# Fitting a nanobody to a helical face of a nucleotidyltransferase

The starting design is a 118-residue nanobody (VHH) set against a nucleotidyltransferase from Chroococcales, whose sequence here may represent a single domain. All structures, and the effects judged from their interfaces, are computational predictions rather than measurements.

Target: MSTALDLSQEQWSSYKGAKLPAIQSDHERWQRGWQVAYFLAHLLREQFGATQVAVFGSLSNREDFDIYSDLDLIVWGIHPTRFYQAVAAVTAVSNEFEVDLVDGDTPPLHLSKSLSGALAI

Starting nanobody: QVQLVESGGGLVQAGGSLRLSCAASRSTSNFIIMGWYRQAPGKQRELVADIILETLMVYADSVKGRFTIARDNAKNTAYLQMNSLKPEDTAVYYCNAFEKGNLSGELWGQGTQVTVSS

In silico complex, binder last:
Amino acid sequence: MSTALDLSQEQWSSYKGAKLPAIQSDHERWQRGWQVAYFLAHLLREQFGATQVAVFGSLSNREDFDIYSDLDLIVWGIHPTRFYQAVAAVTAVSNEFEVDLVDGDTPPLHLSKSLSGALAI
Amino acid sequence: QVQLVESGGGLVQAGGSLRLSCAASRSTSNFIIMGWYRQAPGKQRELVADIILETLMVYADSVKGRFTIARDNAKNTAYLQMNSLKPEDTAVYYCNAFEKGNLSGELWGQGTQVTVSS
Repeated sequence: MSTALDLSQEQWSSYKGAKLPAIQSDHERWQRGWQVAYFLAHLLREQFGATQVAVFGSLSNREDFDIYSDLDLIVWGIHPTRFYQAVAAVTAVSNEFEVDLVDGDTPPLHLSKSLSGALAI
Repeated sequence: QVQLVESGGGLVQAGGSLRLSCAASRSTSNFIIMGWYRQAPGKQRELVADIILETLMVYADSVKGRFTIARDNAKNTAYLQMNSLKPEDTAVYYCNAFEKGNLSGELWGQGTQVTVSS
């Protein structure tokens, strides 16, 4: 078991399990995305003082999630002087997923519809 | 070592109902995702339903409207209510879960047989 936040593509392939069918499905990628998102939420709380974290975008809506989908997170409570450090930390965790981290204390107005379906984690 | 234990399978006539349960062998485990897969003889294992947290559910098209997944996070237990069962639902049903804090923490149960007779 890997306890590190950094997983290689080989480790992710092994994690998916050799006992599953050989064809990797979008659903299995969606499940891995949720595991990574939950890992990131924990990291944001423990290392950056986040008070709330939520998932939005295609991860929160299975029908919109595909092999190109990013992980979209919104976070509150991170000190402004540390926000870019938090972005760097979350983008370094997985080679499989691009991560978009939104500052919930100053959310962009163009994301208001996407954020209406956010799921707290 | 945490194990998933399924119960509730059996033989039922078409149109009938069954409720499957899947519980962790230790109460200290915490799962992000719990779900059900099934495998009929000669076929590949397929998703039946997943539930993330208690609010985000995904169902295979073949079971939508007939099956309902729910979970009790305090007990680390998932339930699959299967209504209006059809012979095509005959399979071994497997519980699946993903542990919090363990990116390699996918777990599978031993499976429980569901047989739907006409």

Residues are numbered sequentially along each chain, not by an antibody scheme.

The nanobody lies along the target's helical stretch from His27 to His42. At one end, binder Ile52, Leu56 and Val58 of CDR2 gather around target Trp30, with the first two also reaching Trp34. In the middle, target Gln31 hydrogen-bonds to binder Tyr37 and Asp50 and is flanked by binder Ile33 and Phe98. Farther along, binder Ile32 and Lys100 rest on target Tyr38, the backbone of binder Asn102 bonds to target Gln35, and binder Leu103 covers target Gln35, Val36 and Phe39.

Each candidate carries one or more replacements and is compared with the template, the best design up to that point.

## The target's aromatic patches

The first candidate, p.Gly101Phe, is expected to be a stronger binder. Glycine at this CDR3 position only grazes target Phe39, whereas phenylalanine lies against target Tyr38 and His42. The ring probably helps by covering aromatic surface that glycine, with no side chain, leaves open. This candidate becomes the template.

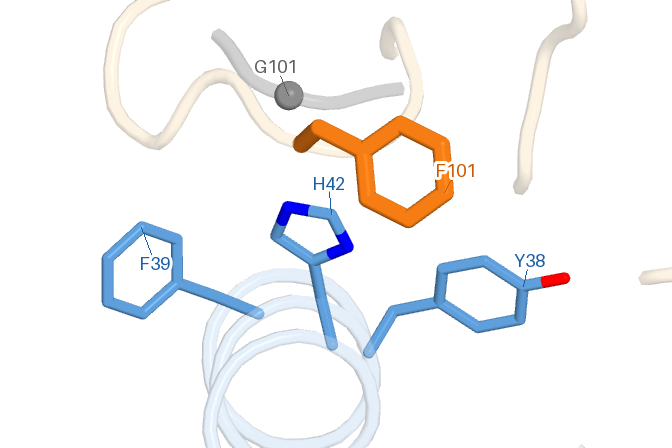
The p.Gly101Phe site with target Tyr38, Phe39 and His42, showing the old residue in gray, the new in orange and the target in blue. Only one of the repeated predictions is pictured each time, with dashes for its possible hydrogen bonds; the text counts only contacts that most of the models share.

In CDR2, p.Ile52Val brings a predicted gain and is carried forward. Valine meets target Trp30 and Trp34 just as isoleucine does. Around it, binder Ile32 picks up Trp34, and binder Leu56 trades Trp34 for target Ser60. Being one carbon smaller may let the neighbors settle while the site stays nonpolar.

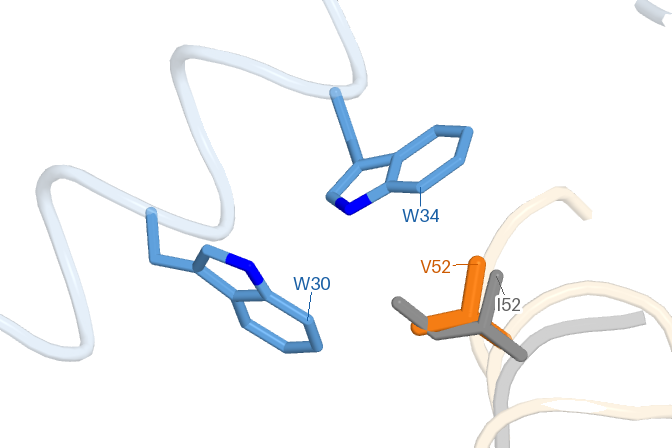
Binder p.Ile52Val beside target Trp30 and Trp34.

## CDR3 and the glutamines of the helix

The pair p.Phe98Arg + p.Phe101Ile ranks far worse. The pose moves: binder Arg98 leaves target Gln31 and Gln35 for Ala120, and binder Ile101 gives up target Tyr38 and His42, merely brushing Ser116. The backbone of binder Leu103 also loses its bond to target Gln35. Removing both rings seems to unseat CDR3, though their separate effects are unknown.

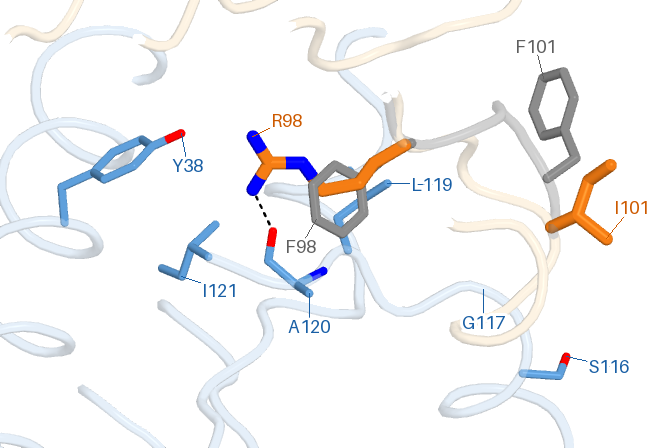
Binder p.Phe98Arg + p.Phe101Ile with target Tyr38, Ser116, Leu119, Ala120 and Ile121, the old binder superimposed on the new pose.

On its own, p.Phe98Tyr is a predicted loss. Tyrosine keeps the ring against target Gln31 and Gln35 and adds a hydrogen bond to Gln31, while binder Lys100 gains one to target Tyr38. These contacts do not explain the result, a reminder that extra hydrogen bonds need not improve an interface.

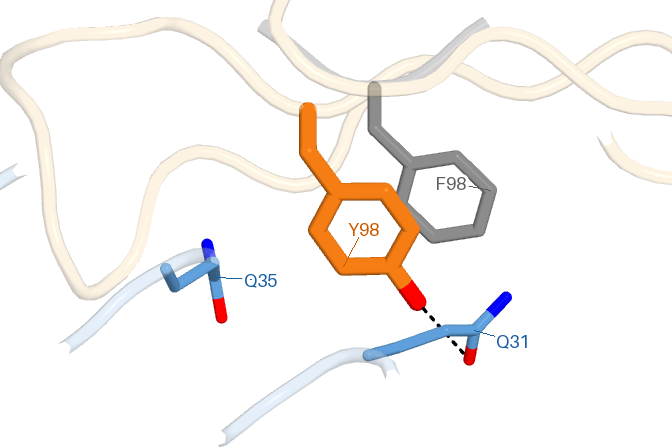
Binder p.Phe98Tyr next to target Gln31 and Gln35.

The combination p.Phe98Tyr + p.Asn102Thr is predicted to stabilize the complex. In a shifted pose, binder Tyr98 bonds to target Gln31 and extends its packing to Arg32. Binder Asn102 has only a glancing contact with target Gln35 in the template, but Thr102 bonds to it through the backbone, as does binder Glu99, while binder Leu103 lets go of it. Framework Arg45 also forms a salt bridge with target Glu28.

Since tyrosine alone loses, threonine makes the difference in this background, perhaps because its branched side chain favors a suitable loop shape. Both replacements enter the template.

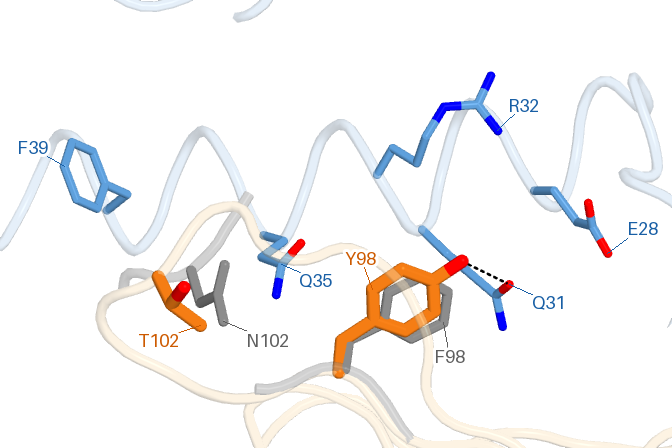
Binder p.Phe98Tyr + p.Asn102Thr with target Glu28, Gln31, Arg32, Gln35 and Phe39, the old binder overlaid on the new pose.

With p.Glu99Arg, the ranking is essentially unchanged, and the template stays. Either residue bonds to target Gln35 through its backbone, which plausibly explains why even a charge reversal matters so little.

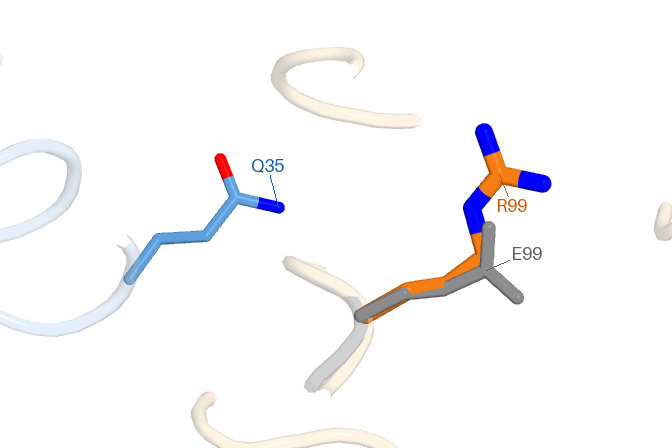
Binder p.Glu99Arg near target Gln35, with the old binder aligned to the new pose.

Next, p.Phe101Val + p.Gly105Thr gives a large predicted loss. Binder Val101 still reaches target His42 but not Tyr38, and Thr105 lacks the backbone bond that glycine makes to target Gln35. The pose shifts and the binder Arg45 salt bridge opens. Valine may be too short, threonine may restrict the loop, or both.

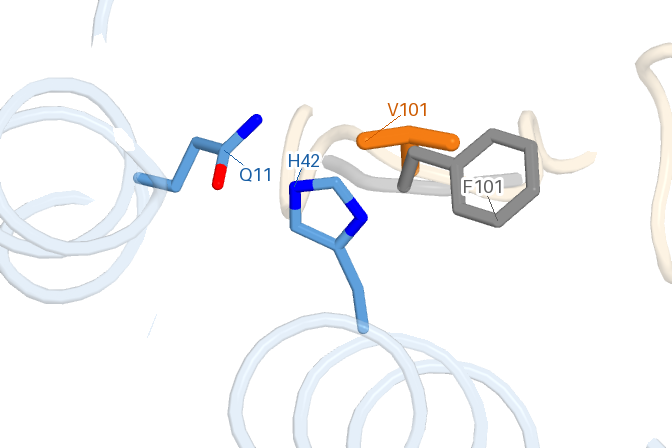
The p.Phe101Val site with target Gln11 and His42, the old binder superimposed on the new pose.

The single replacement p.Tyr98Ile is expected to be a much weaker binder. Isoleucine still touches target Gln31 and Gln35, but loses the hydrogen bond to Gln31 and the contact with Arg32. As the pose changes, binder Glu99 and Gly105 release Gln35 and the Arg45 salt bridge breaks. A flat ring here appears to support the surrounding loop in a way that a branched aliphatic group cannot.

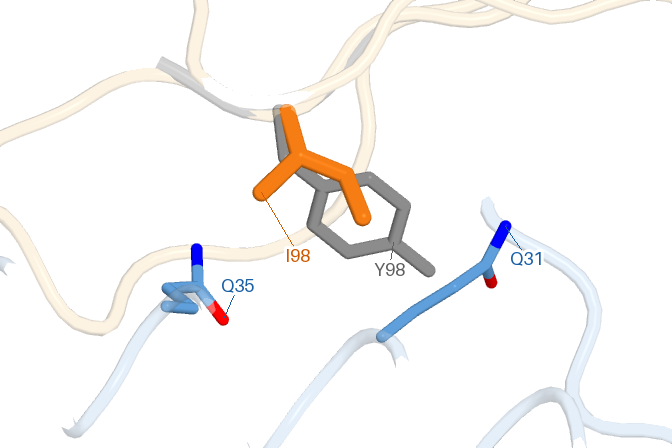
Binder p.Tyr98Ile against target Gln31 and Gln35, with the old binder overlaid on the new pose.

## CDR2 and the middle of CDR3

The candidate p.Val58Ile + p.Thr102Gln ranks worse. Binder Ile58 keeps valine's partners, target His27, Trp30 and Arg62. Binder Gln102 only skims target Gln35 and Phe39, without threonine's backbone bond, and a new contact between binder Leu103 and target Val93 does not make up the deficit. Position 102 changes more visibly, but neither replacement is isolated.

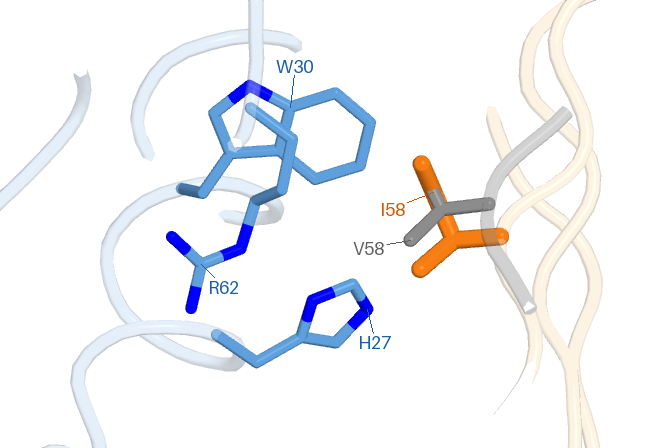
The p.Val58Ile site among target His27, Trp30 and Arg62.

In CDR2, p.Leu56Asn is predicted to destabilize the complex greatly. Leucine spans target Trp30 and Trp34, while asparagine retains only Trp30. In the altered pose, binder Leu53 reaches Trp34, but binder Ile33 loses it and the Arg45 salt bridge disappears. A polar amide is probably a poor cover for these broad indole rings.

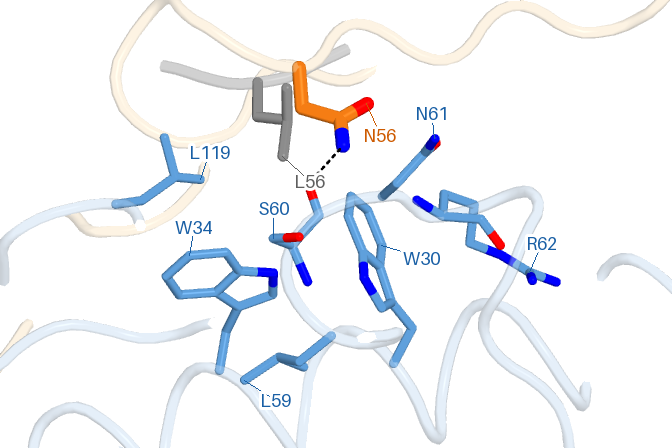
Binder p.Leu56Asn with target Trp30, Trp34, Leu59, Ser60, Asn61, Arg62 and Leu119.

Back in CDR3, p.Thr102Leu ranks far worse. Leucine keeps the backbone bond to target Gln35, yet the nanobody repositions. Binder Glu99 loses its bond to Gln35, binder Tyr98 leaves target Arg32, and a salt bridge from binder Lys64 to target Glu63 replaces that of Arg45. Threonine's value may therefore lie in how it shapes the loop, beyond its own hydrogen bond.

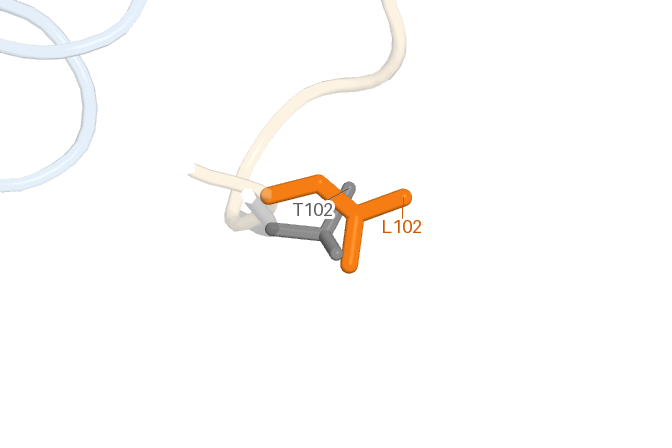
Binder p.Thr102Leu, with the old binder aligned to the new pose and no target residue near enough to draw.

The pair p.Leu56Pro + p.Gly105Ser is expected to be a weaker binder. Neither new residue holds a steady contact, so leucine's tryptophan packing and glycine's bond to target Gln35 both go. In the shifted pose, binder Met57 meets target Trp30 and binder Ser104 bonds to Gln35, perhaps compensating in part. Either replacement could account for the loss.

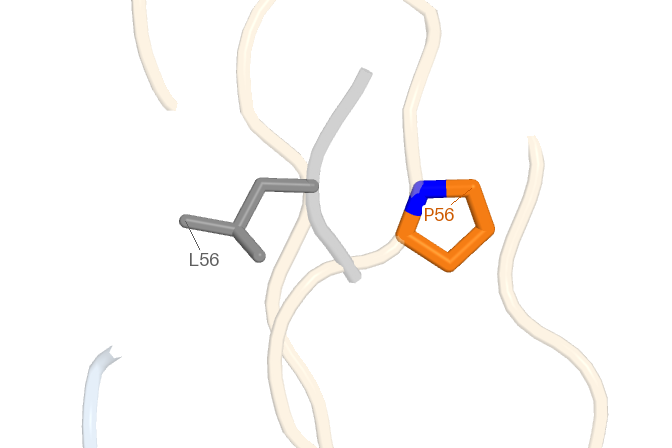
The p.Leu56Pro site, with the old binder superimposed on the new pose and no target residue within drawing range.

A predicted loss follows p.Leu56Asp. Aspartate makes no lasting contact with target Trp30, Trp34 or anything else, and binder Phe101 slips off target Tyr38. This again suggests that position 56 needs nonpolar bulk, although the contacts do not show why aspartate costs less than asparagine.

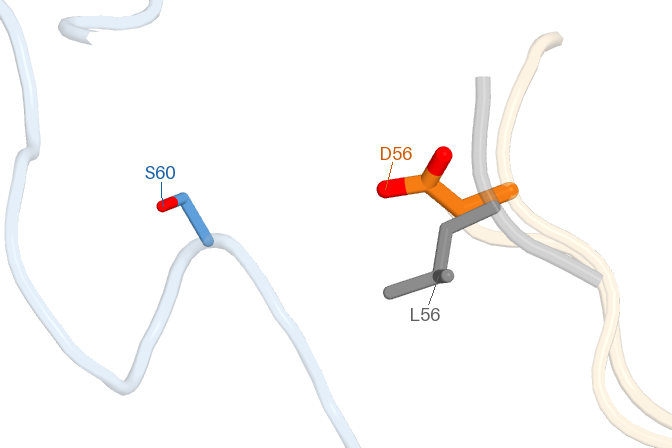
Binder p.Leu56Asp near target Ser60, with the old binder overlaid on the new pose.

## CDR1 and the flanks of CDR3

The candidate p.Ile33Pro + p.Ser104Glu ranks about level with the template and is not adopted. Proline preserves isoleucine's contacts with target Gln31 and Trp34, and binder Glu104 makes a backbone bond to target Gln35, which serine hardly touches. As the pose moves, however, binder Gly105 loses its bond to Gln35 and binder Phe101 leaves target Tyr38. Gains and losses seem to cancel.

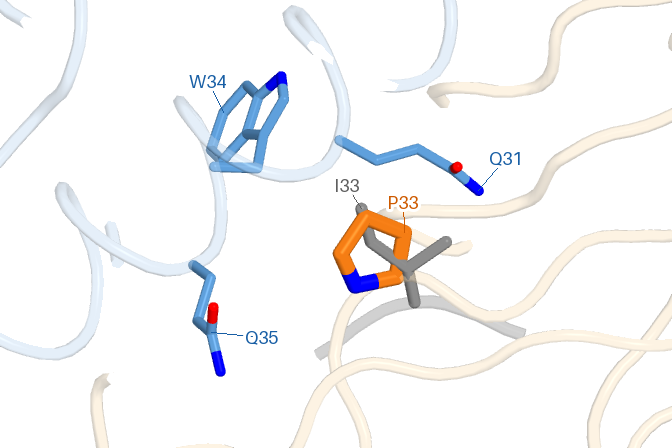
The p.Ile33Pro site with target Gln31, Trp34 and Gln35.

For p.Lys100Glu + p.Gly105Arg, the predicted loss is large. Binder Glu100 rests on target Tyr38 as lysine does, but Arg105 has no stable contact in place of glycine's bond to target Gln35. The binder Glu99 bond and Arg45 salt bridge vanish too. Every candidate that replaces Gly105 loses, which hints that its flexibility matters, but each also carries another replacement.

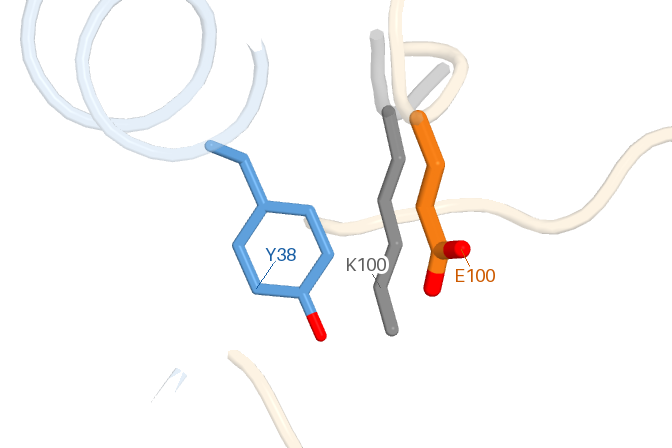
The p.Lys100Glu site beside target Tyr38, with the old binder aligned to the new pose.

At the base of CDR3, p.Asn96His + p.Glu106Pro ranks better and becomes the template. Binder His96, like asparagine, only brushes target Gln31. Binder Glu106 sits near the equally negative target Glu28, whereas proline is uncharged and makes no steady contact. Relief of that repulsion is a plausible cause, though histidine's share is unknown. The pose shifts, binder Ser104 takes over from Gly105 in bonding to target Gln35, and the Arg45 salt bridge is lost, so that bridge appears dispensable.

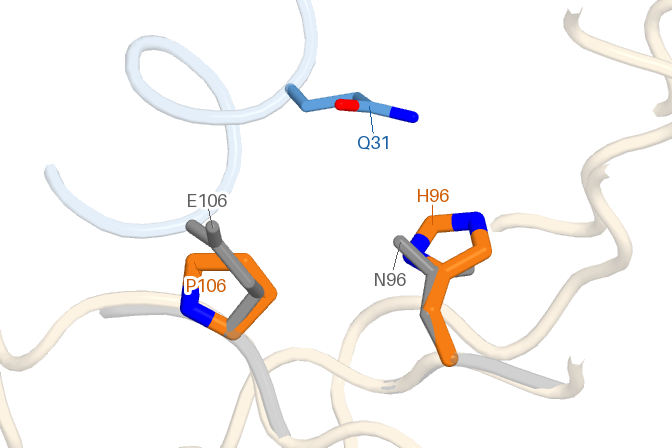
Binder p.Asn96His + p.Glu106Pro with target Gln31, the old binder superimposed on the new pose.

## Side chains facing the target's rings

The replacement p.Val52Glu is predicted to destabilize the complex severely. Glutamate keeps valine's contact with target Trp30 but loses Trp34. The pose changes, pulling binder Phe101 from target Tyr38, and a new hydrogen bond from binder His96 to target Gln31 does not rescue it. Placing a carboxylate against this nonpolar surface probably costs it water without supplying a countercharge.

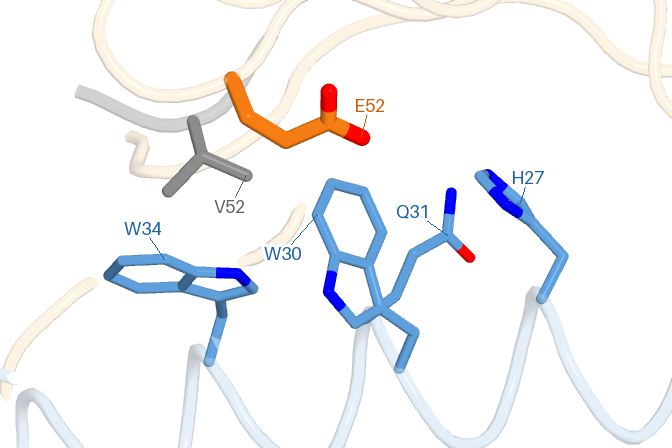
Binder p.Val52Glu among target His27, Trp30, Gln31 and Trp34.

With p.Phe101Leu, there is no clear predicted change, so phenylalanine stays. Despite a shift in pose, leucine touches both target Tyr38 and His42, as phenylalanine does. The position seems to need nonpolar reach more than an aromatic ring.

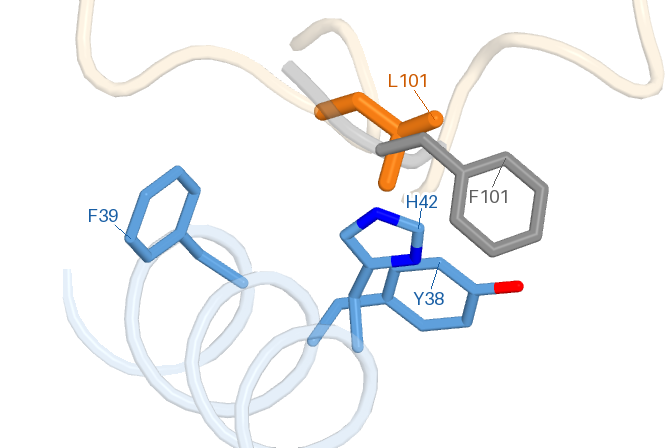
Binder p.Phe101Leu with target Tyr38, Phe39 and His42.

## The resulting complex

The best design carries p.Ile52Val + p.Asn96His + p.Phe98Tyr + p.Gly101Phe + p.Asn102Thr + p.Glu106Pro. It ranks far better than the start, and its interface is predicted with confidence.

Best design: QVQLVESGGGLVQAGGSLRLSCAASRSTSNFIIMGWYRQAPGKQRELVADIVLETLMVYADSVKGRFTIARDNAKNTAYLQMNSLKPEDTAVYYCHAYEKFTLSGPLWGQGTQVTVSS

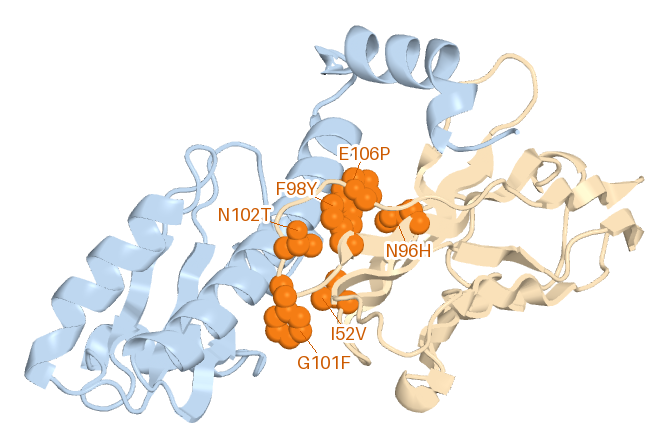
The whole complex, with the target in pale blue, the binder in pale orange and side chains that differ from the start as orange spheres.

## What this target wants from a binder

The predictions favor nonpolar cover for the target's aromatic patches. Target Trp30 and Trp34 suit a compact valine at binder position 52 and leucine at 56, with Val58 alongside. Target Tyr38 and His42 suit phenylalanine or leucine at binder position 101. Binder Ile32 and Leu103, never varied, cover more of the helix.

Between the patches, target Gln31 hydrogen-bonds to binder Tyr37, Asp50 and Tyr98. An aromatic ring is favored at position 98, with tyrosine coming out ahead only when paired with Thr102. Target Gln35 engages the CDR3 backbone at positions 99, 102 and 104, so loop shape probably matters most there. Threonine is preferred at 102, while 99 accepts either charge.

The predictions argue against a charge at binder position 52, polar or charged residues at 56, isoleucine at 98 and leucine at 102. More tentatively, they favor keeping binder Gly105 and avoiding an acidic side chain near target Glu28.